The target was the gamma subunit of a bacterial glutaconyl-CoA decarboxylase: MSMEITAPMPGKIAGITVSVGNQVKEEDEVIIMDAMKMEISVYAPGAGTVKEIKVKVGDSVNEGQVLAILE

The starting binder was a nanobody (VHH) of 118 residues: EVQLVESGGGLVQPGGSLRLSCAASGFPINKYVISWVRQAPGKGLEWIGRISTNGVKRYNPSLKSLVTISRDNSKNTLYLQMNSLRAEDTATYYCAREDGKKVGMDYWGQGTTVTVSS

Backbone model:
């Protein structure tokens, strides 16, 4: 079963705190965004292993855009 | 009950240093991303920096040479060290916790006021 990690709002990718193959738990930090005039975290919605990271630091993203996939 | 209480503010001369504290209760401070934010009189909020659960720190680039964030898990307390203070650093300083489930900050302290003046 796979889960998508999506952007909660428009912004720019400021950091990526995981790599493909890393295990994460619900509420672990995965990606850092520049949004709302600050840096904020995008968290894992559940436990899983990082299957794919679809973005890189510096990318602009839209609300709902898939940033990473967990399996 | 989740609470954040800032302290350590006061009057300081230009060029001086000050360490602010953010005491957390109701949660382990190292299990959430915590930010320092300030608001100068009549101005909007300005983000200072954050510390992640694993201890990684990120700073507002315009302030990074002036501030240092640290955390003492045994006291459940976050610190903001400020050096070479200037009049424009006069503000109310807040700590704020990220929720972990939704974007943004869910709990804020009441703030501690720093005044930089001769």
């Amino acid at each position: 079963m796979s889960m998508e990690i999506t952007a909660p709002m428009p912004g720019k990718i400021a950091g990526i705190t995981v790599s493909v193959g890393n295990q994460v738990k619900e509420e672990d930090e995965v990606i850092i965004m520049d949004a709302m005039k600050m840096e904020i975290s995008v968290y894992a919605p559940g436990a899983g292993t990082v299957k794919e990271i679809k973005v890189k630091v510096g990318d602009s993203v839209n609300e709902g855009q898939v940033l990473a996939i967990l399996e | 009950e989740v609470q954040l209480v800032e302290s350590g503010g006061g009057l300081v001369q230009p060029g001086g240093s000050l360490r602010l504290s953010c005491a957390a209760s109701g949660f382990p401070i190292n299990k959430y991303v915590i930010s320092w934010v300030r608001q100068a009189p009549g101005k909007g909020l300005e983000w200072i920096g954050r510390i992640s659960t694993n201890g990684v720190k990120r700073y507002n680039p315009s302030l990074k040479s002036l501030v240092t964030i640290s955390r003492d898990n045994s006291k459940n307390t976050l610190y903001l060290q400020m050096n070479s203070l200037r009049a424009e650093d006069t503000a109310t300083y807040y700590c704020a916790r990220e929720d972990g489930k939704k974007v943004g900050m869910d709990y804020w302290g009441q703030g501690t006021t720093v005044t930089v003046s001769s």

The site consisted of strands bearing target residues Ala14, Ile32, Met38 to Ser41 and Tyr43, and of loops bearing Pro8, Met9, Glu27 and Glu29. Numbering runs sequentially along each chain, not by an antibody scheme. All structures and effects on binding described here came from a structure prediction model, not from laboratory measurement.

In the binder's CDR2 loop, Arg50 and Arg58 formed salt bridges with target Glu29 and Glu39, respectively, and Ser52 hydrogen-bonded to Glu29. In CDR3, Glu98 hydrogen-bonded to target Ser41 and Tyr43, Lys101 paired with target Glu27, and Val103 rested against target Pro8, Met9 and Ile40. Framework Trp47 lay against target Met38 and Glu39. Each candidate was made from, and compared with, the best design so far, called the parent.

## Candidate 1: D106A

The replacement D106A likely favored complex formation, according to the prediction. Neither aspartate nor alanine at this CDR3 position made a steady contact with the target, but binder Val37 and Trp108 now packed against target Met38. Removing the charge may have helped indirectly, by letting nonpolar groups settle around the methionine. This candidate became the parent.

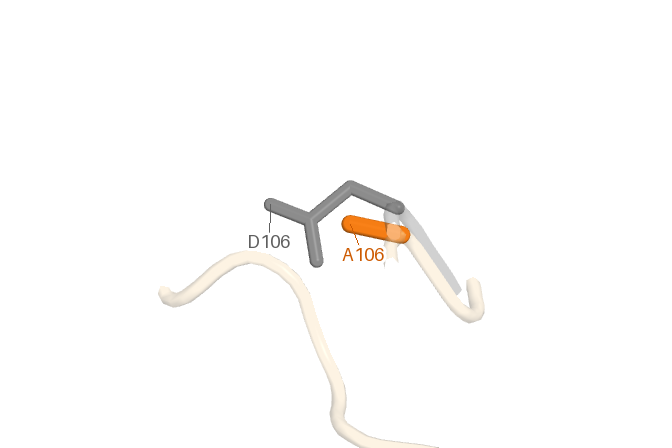
D106A is shown with the old side chain in gray and the new in orange; target residues, blue in close-ups, are too distant to appear here. The close-ups each come from a single predicted structure, whose polar contacts are dashed; only those that persist from model to model count as bonds in the text.

## Candidate 2: R58H

Predicted binding strength for the R58H variant was far lower than for the parent. In CDR2, Arg58 had hydrogen-bonded to the backbone of target Ala14, lain against Ile32 and Glu39, and formed a salt bridge with Glu39. With histidine, the binder could not be placed reliably. A shorter, mostly uncharged side chain probably could not reproduce those interactions, and Arg58 was retained.

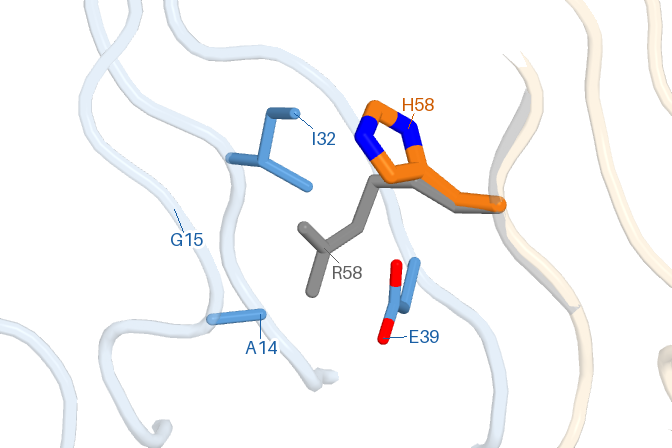
R58H is laid onto the parent's pose, with target Ala14, Gly15, Ile32 and Glu39.

## Candidate 3: G100P

The expected effect of G100P was stronger binding. Gly100 in CDR3 had only grazed target Glu27 and Tyr43, whereas proline packed against both. Elsewhere, binder Leu45 gained contact with target Met38, and binder Val103 lost contact with target Ile40. The proline ring adds nonpolar surface and restricts the backbone, and either property could have helped. G100P was carried forward.

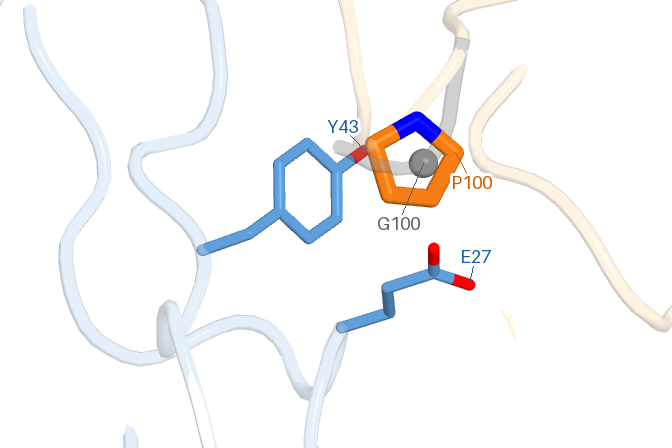
G100P is shown beside target Glu27 and Tyr43.

## Candidate 4: V33K, E98I and P100A

For binding to the target, V33K, E98I and P100A together were predicted to be very harmful. In the parent, CDR1 Val33 had lightly touched target Glu29, Ser41 and Tyr43, Glu98 had hydrogen-bonded to Ser41 and Tyr43, and Pro100 had rested on Glu27 and Tyr43. No dependable complex emerged for the candidate. Isoleucine cannot make glutamate's side-chain hydrogen bonds, but any of the replacements could have contributed. None was kept.

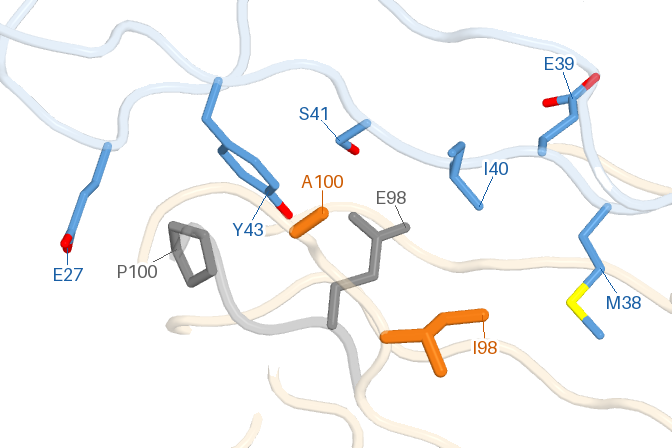
E98I and P100A are laid onto the parent's pose, with target Glu27, Met38 to Ser41, and Tyr43.

## Candidate 5: K101N

When the binder was modified by K101N, its computed affinity held about steady. Lys101 in CDR3 had packed against target Glu27 and formed a salt bridge with it; asparagine offered a hydrogen bond instead. A neutral polar partner apparently served this carboxylate about as well as a charged one. The parent was unchanged.

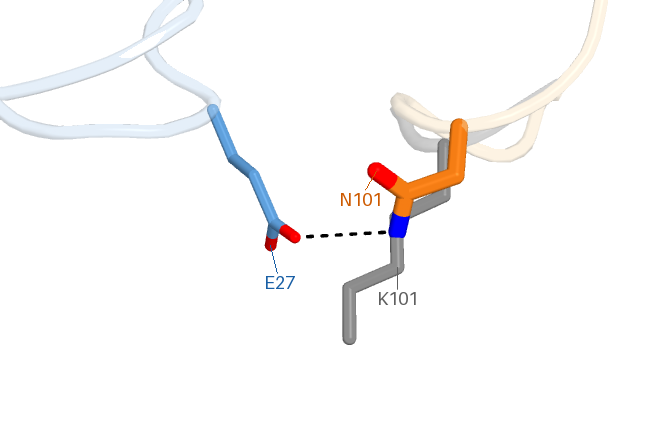
K101N is shown beside target Glu27.

## Candidate 6: K101V

In the model, K101V disfavored complex formation. Valine scarcely reached target Glu27, and the lysine's packing and salt bridge were lost. Unlike asparagine, this short, nonpolar side chain had no hydrogen bond to offer in exchange, which may explain the different outcomes. Lys101 stayed.

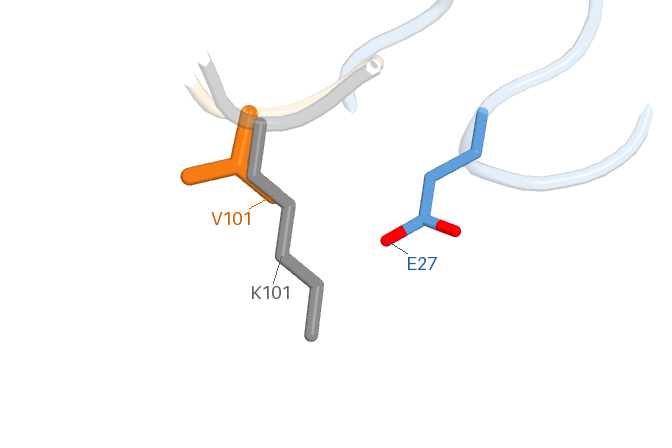
K101V is shown with target Glu27.

## Candidate 7: N54K, K57L and M105L

Modelled binding strength for the variant with N54K, K57L and M105L was higher than for the parent. Positions 54 and 57 in CDR2 had no steady contact with the target before or after. In CDR3, Met105 had packed against target Met38, which leucine only brushed. These contacts did not explain the gain, and no single replacement could be credited. All three passed into the new parent.

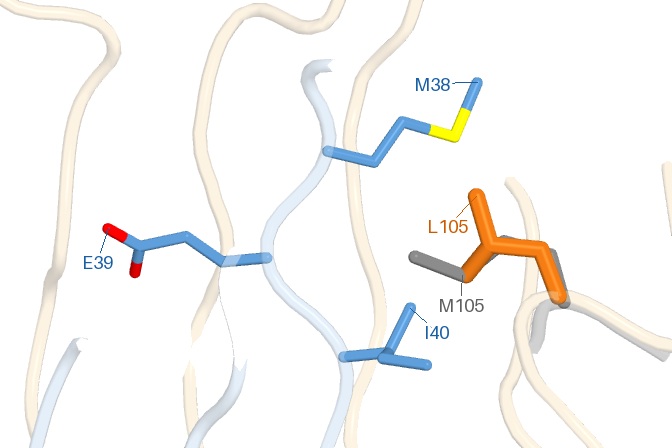
M105L is shown with target Met38, Glu39 and Ile40.

## Candidate 8: I34V

The predicted effect of I34V was that binding became neither appreciably stronger nor weaker. Neither side chain at this CDR1 position engaged the target steadily. Both are branched and nonpolar, so the loss of one carbon probably disturbed little. The parent kept Ile34.

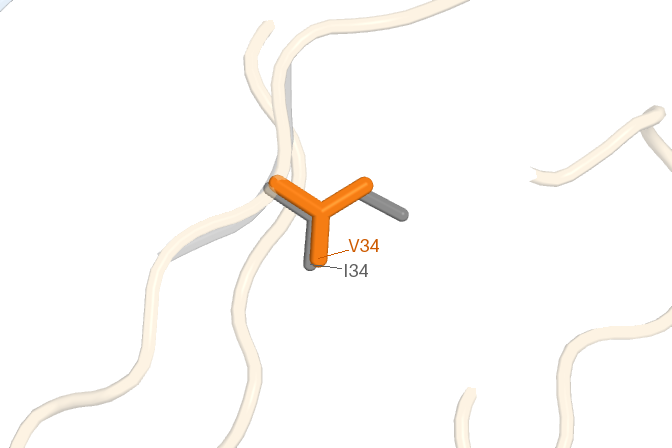
I34V is shown with no target residue near enough to be drawn.

## Candidate 9: E98N

E98N was computed to be very harmful to binding. Glu98 in CDR3 had packed against target Ile40 and Ser41 and hydrogen-bonded to Tyr43 and to both the backbone and side chain of Ser41. The asparagine variant had no trustworthy bound arrangement. Polarity alone thus seemed insufficient: the network probably depended on glutamate's reach, its charge or both. Glu98 was retained.

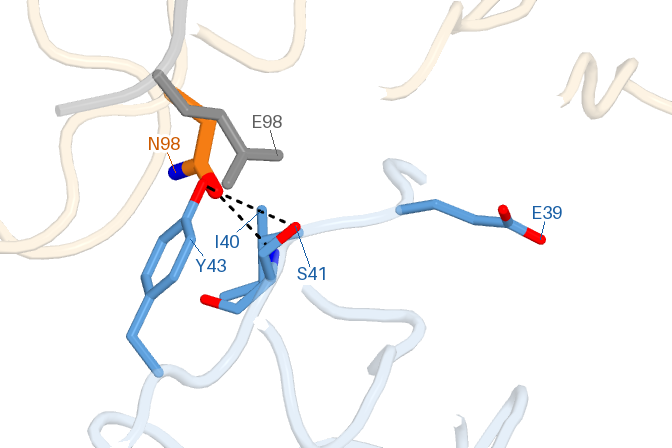
E98N is shown with target Glu39, Ile40, Ser41 and Tyr43.

## Candidate 10: S52H, R58H and E98F

With S52H, R58H and E98F, the binder's predicted affinity fell sharply. Ser52 in CDR2 made only a glancing contact with target Glu29 in this parent, whereas Arg58 held target Ala14, Ile32 and Glu39, and Glu98 held Ile40, Ser41 and Tyr43. The candidate's position on the target was uncertain. R58H had been very damaging alone in an earlier parent, and phenylalanine lacks hydrogen-bonding groups on its ring, but the contributions could not be separated. The parent stood.

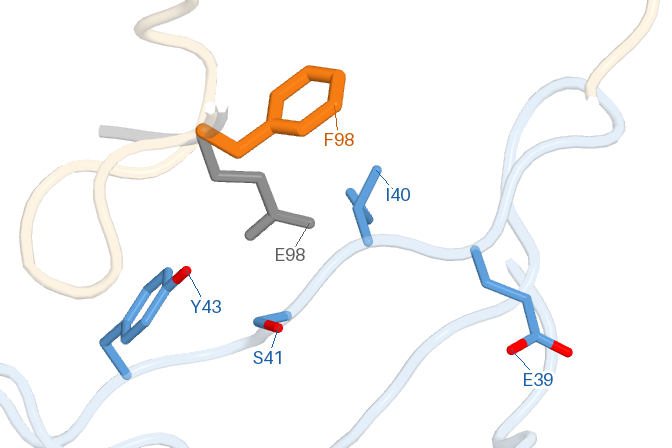
E98F is laid onto the parent's pose, with target Glu39, Ile40, Ser41 and Tyr43.

## Candidate 11: R58W, E98I and K101E

Together, R58W, E98I and K101E were expected to disfavor complex formation strongly. They removed the arginine that paired with target Glu39 and the carboxylate that engaged target Ser41 and Tyr43, and they put a negative charge where lysine had met target Glu27. Lost polar interactions and charge repulsion were plausible causes, although there was no reliable complex in which to examine them. The candidate was set aside.

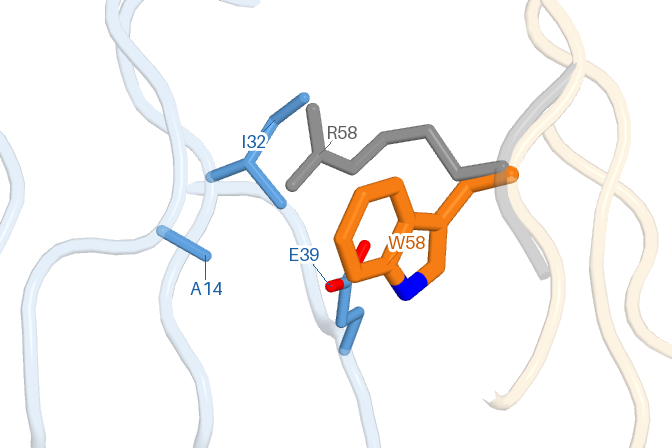
R58W is laid onto the parent's pose, with target Ala14, Ile32 and Glu39.

## Candidate 12: R50W

Computed binding strength for the R50W variant was far below the parent's. Arg50 in CDR2 had formed a salt bridge with target Glu29, leaned on Ile32 and hydrogen-bonded to Ser41. With tryptophan, the model settled on no convincing arrangement. A broad, rigid, neutral ring was probably ill suited to a place where a flexible cation had met a carboxylate. Arg50 was kept.

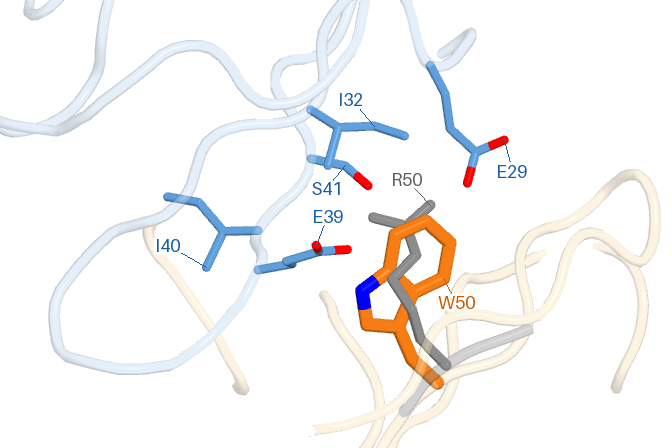
R50W is shown with target Glu29, Ile32, and Glu39 to Ser41.

## Candidate 13: E98W

The modelled effect of E98W was much weaker binding. Glu98 had fitted against target Ile40 and Ser41 while bonding to Ser41 and Tyr43; the variant could not be positioned with confidence. Tryptophan cannot accept hydrogen bonds as a carboxylate does. Its bulk may have mattered too, but size would not account for the similar result with asparagine. The replacement was dropped.

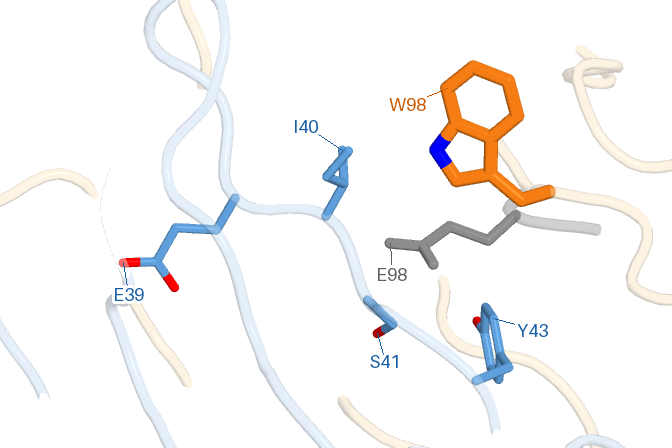
E98W is laid onto the parent's pose, beside target Glu39, Ile40, Ser41 and Tyr43.

## Candidate 14: R50H, E98I and K101R

For predicted binding, the combination of R50H, E98I and K101R was highly detrimental. K101R preserved a positive charge at the position facing target Glu27. The other replacements removed the side chains that had bonded to target Glu29, Ser41 and Tyr43, making them the likelier causes, though neither was isolated. The new contacts could not be determined, and the parent remained.

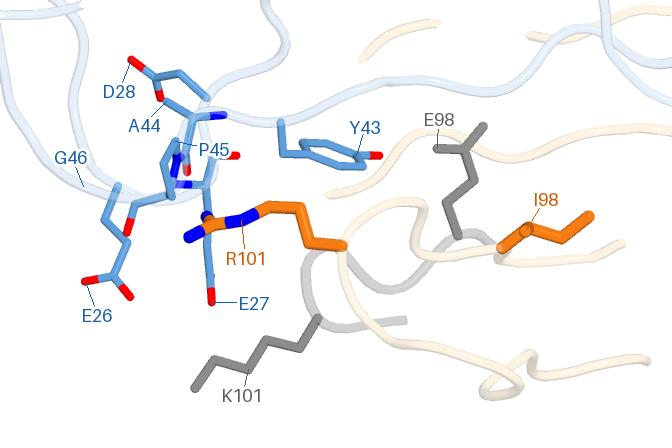
E98I and K101R are laid onto the parent's pose, with target residues including Glu27 and Tyr43.

## Candidate 15: V33T, R50Y and G104R

The binder was modified by V33T, R50Y and G104R, and its expected affinity dropped steeply. Binder Val33 had only skimmed target Glu29, Ser41 and Tyr43, as CDR3 Gly104 had skimmed Ile40. Tyrosine could not supply the salt bridge from Arg50 to target Glu29, and arginine in place of glycine may have crowded the interface. Without a credible bound structure, these explanations stayed tentative. No replacement was carried forward.

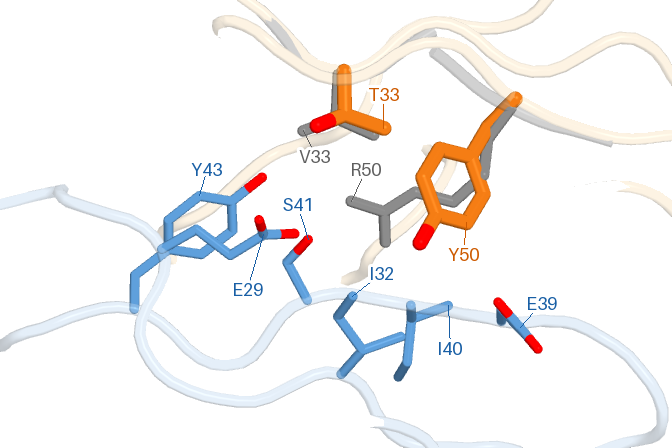
R50Y and V33T are laid onto the parent's pose, with target residues including Glu29, Ile32, Ser41 and Tyr43.

## Candidate 16: R58I

R58I was predicted to disfavor complex formation greatly. Isoleucine still packed against target Ile32 but lost the hydrogen bond to Ala14 and the interactions with Glu39. Binder Arg50 also shifted its packing from target Ile32 to Glu39, while binder Leu45 and Glu98 no longer packed against target Met38 and Ser41, respectively. Nonpolar contact apparently could not stand in for arginine's long reach and charged tip. The parent kept Arg58.

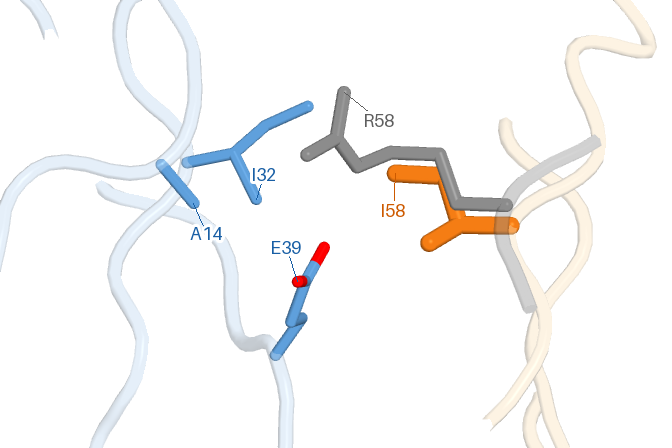
R58I is shown with target Ala14, Ile32 and Glu39.

## Candidate 17: E98S

In the prediction, the E98S variant bound far more weakly than the parent. Serine kept a hydrogen bond to target Tyr43 but lost the contacts with Ile40 and Ser41, and binder Lys101 ceased to pack against target Glu27. The bond to Tyr43 therefore seemed insufficient alone, and serine was probably too short to engage Ser41 as well. Glu98 remained.

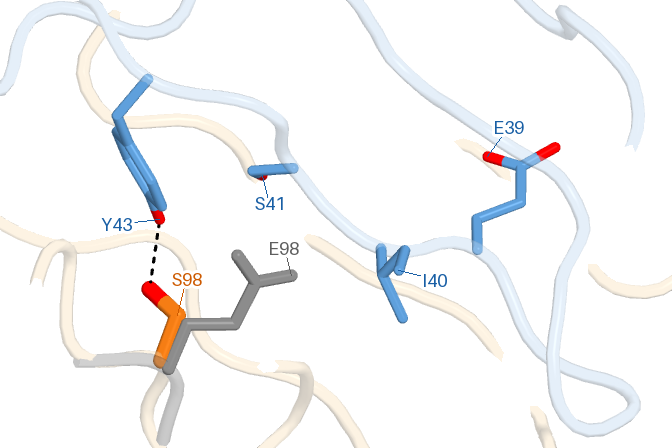
E98S is shown with target Glu39, Ile40, Ser41 and Tyr43.

## The final design

The best design overall was candidate 7: EVQLVESGGGLVQPGGSLRLSCAASGFPINKYVISWVRQAPGKGLEWIGRISTKGVLRYNPSLKSLVTISRDNSKNTLYLQMNSLRAEDTATYYCAREDPKKVGLAYWGQGTTVTVSS

It carried N54K, K57L, G100P, M105L and D106A. Its predicted binding was far better than that of the starting binder, and its interface was modelled with confidence.

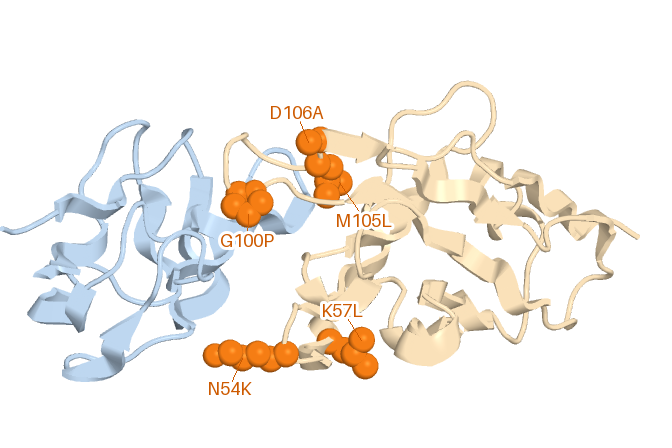
The whole final complex is shown with the target in pale blue, the binder in pale orange, and side chains that differ from the start as orange spheres.

The predictions favored long, charged side chains at binder positions 50, 58 and 98. Arg50 and Arg58 paired with target Glu29 and Glu39 while packing against Ile32, and Glu98 hydrogen-bonded to target Ser41 and Tyr43. Around this polar center, the favored design placed nonpolar groups: Leu45 and Trp47 on target Met38, Val103 on target Pro8 and Met9, and Pro100 on target Glu27 and Tyr43. Of these, only position 100 was varied, and proline outranked glycine there. Binder position 101 suited lysine or asparagine as a partner for target Glu27, and position 106 suited alanine better than aspartate.

The predictions argued against valine at binder position 101 and, much more strongly, against giving up Arg50, Arg58 or Glu98. Every candidate that altered one of those three, whether to a shorter polar, an aliphatic or an aromatic side chain, was expected to bind far more weakly.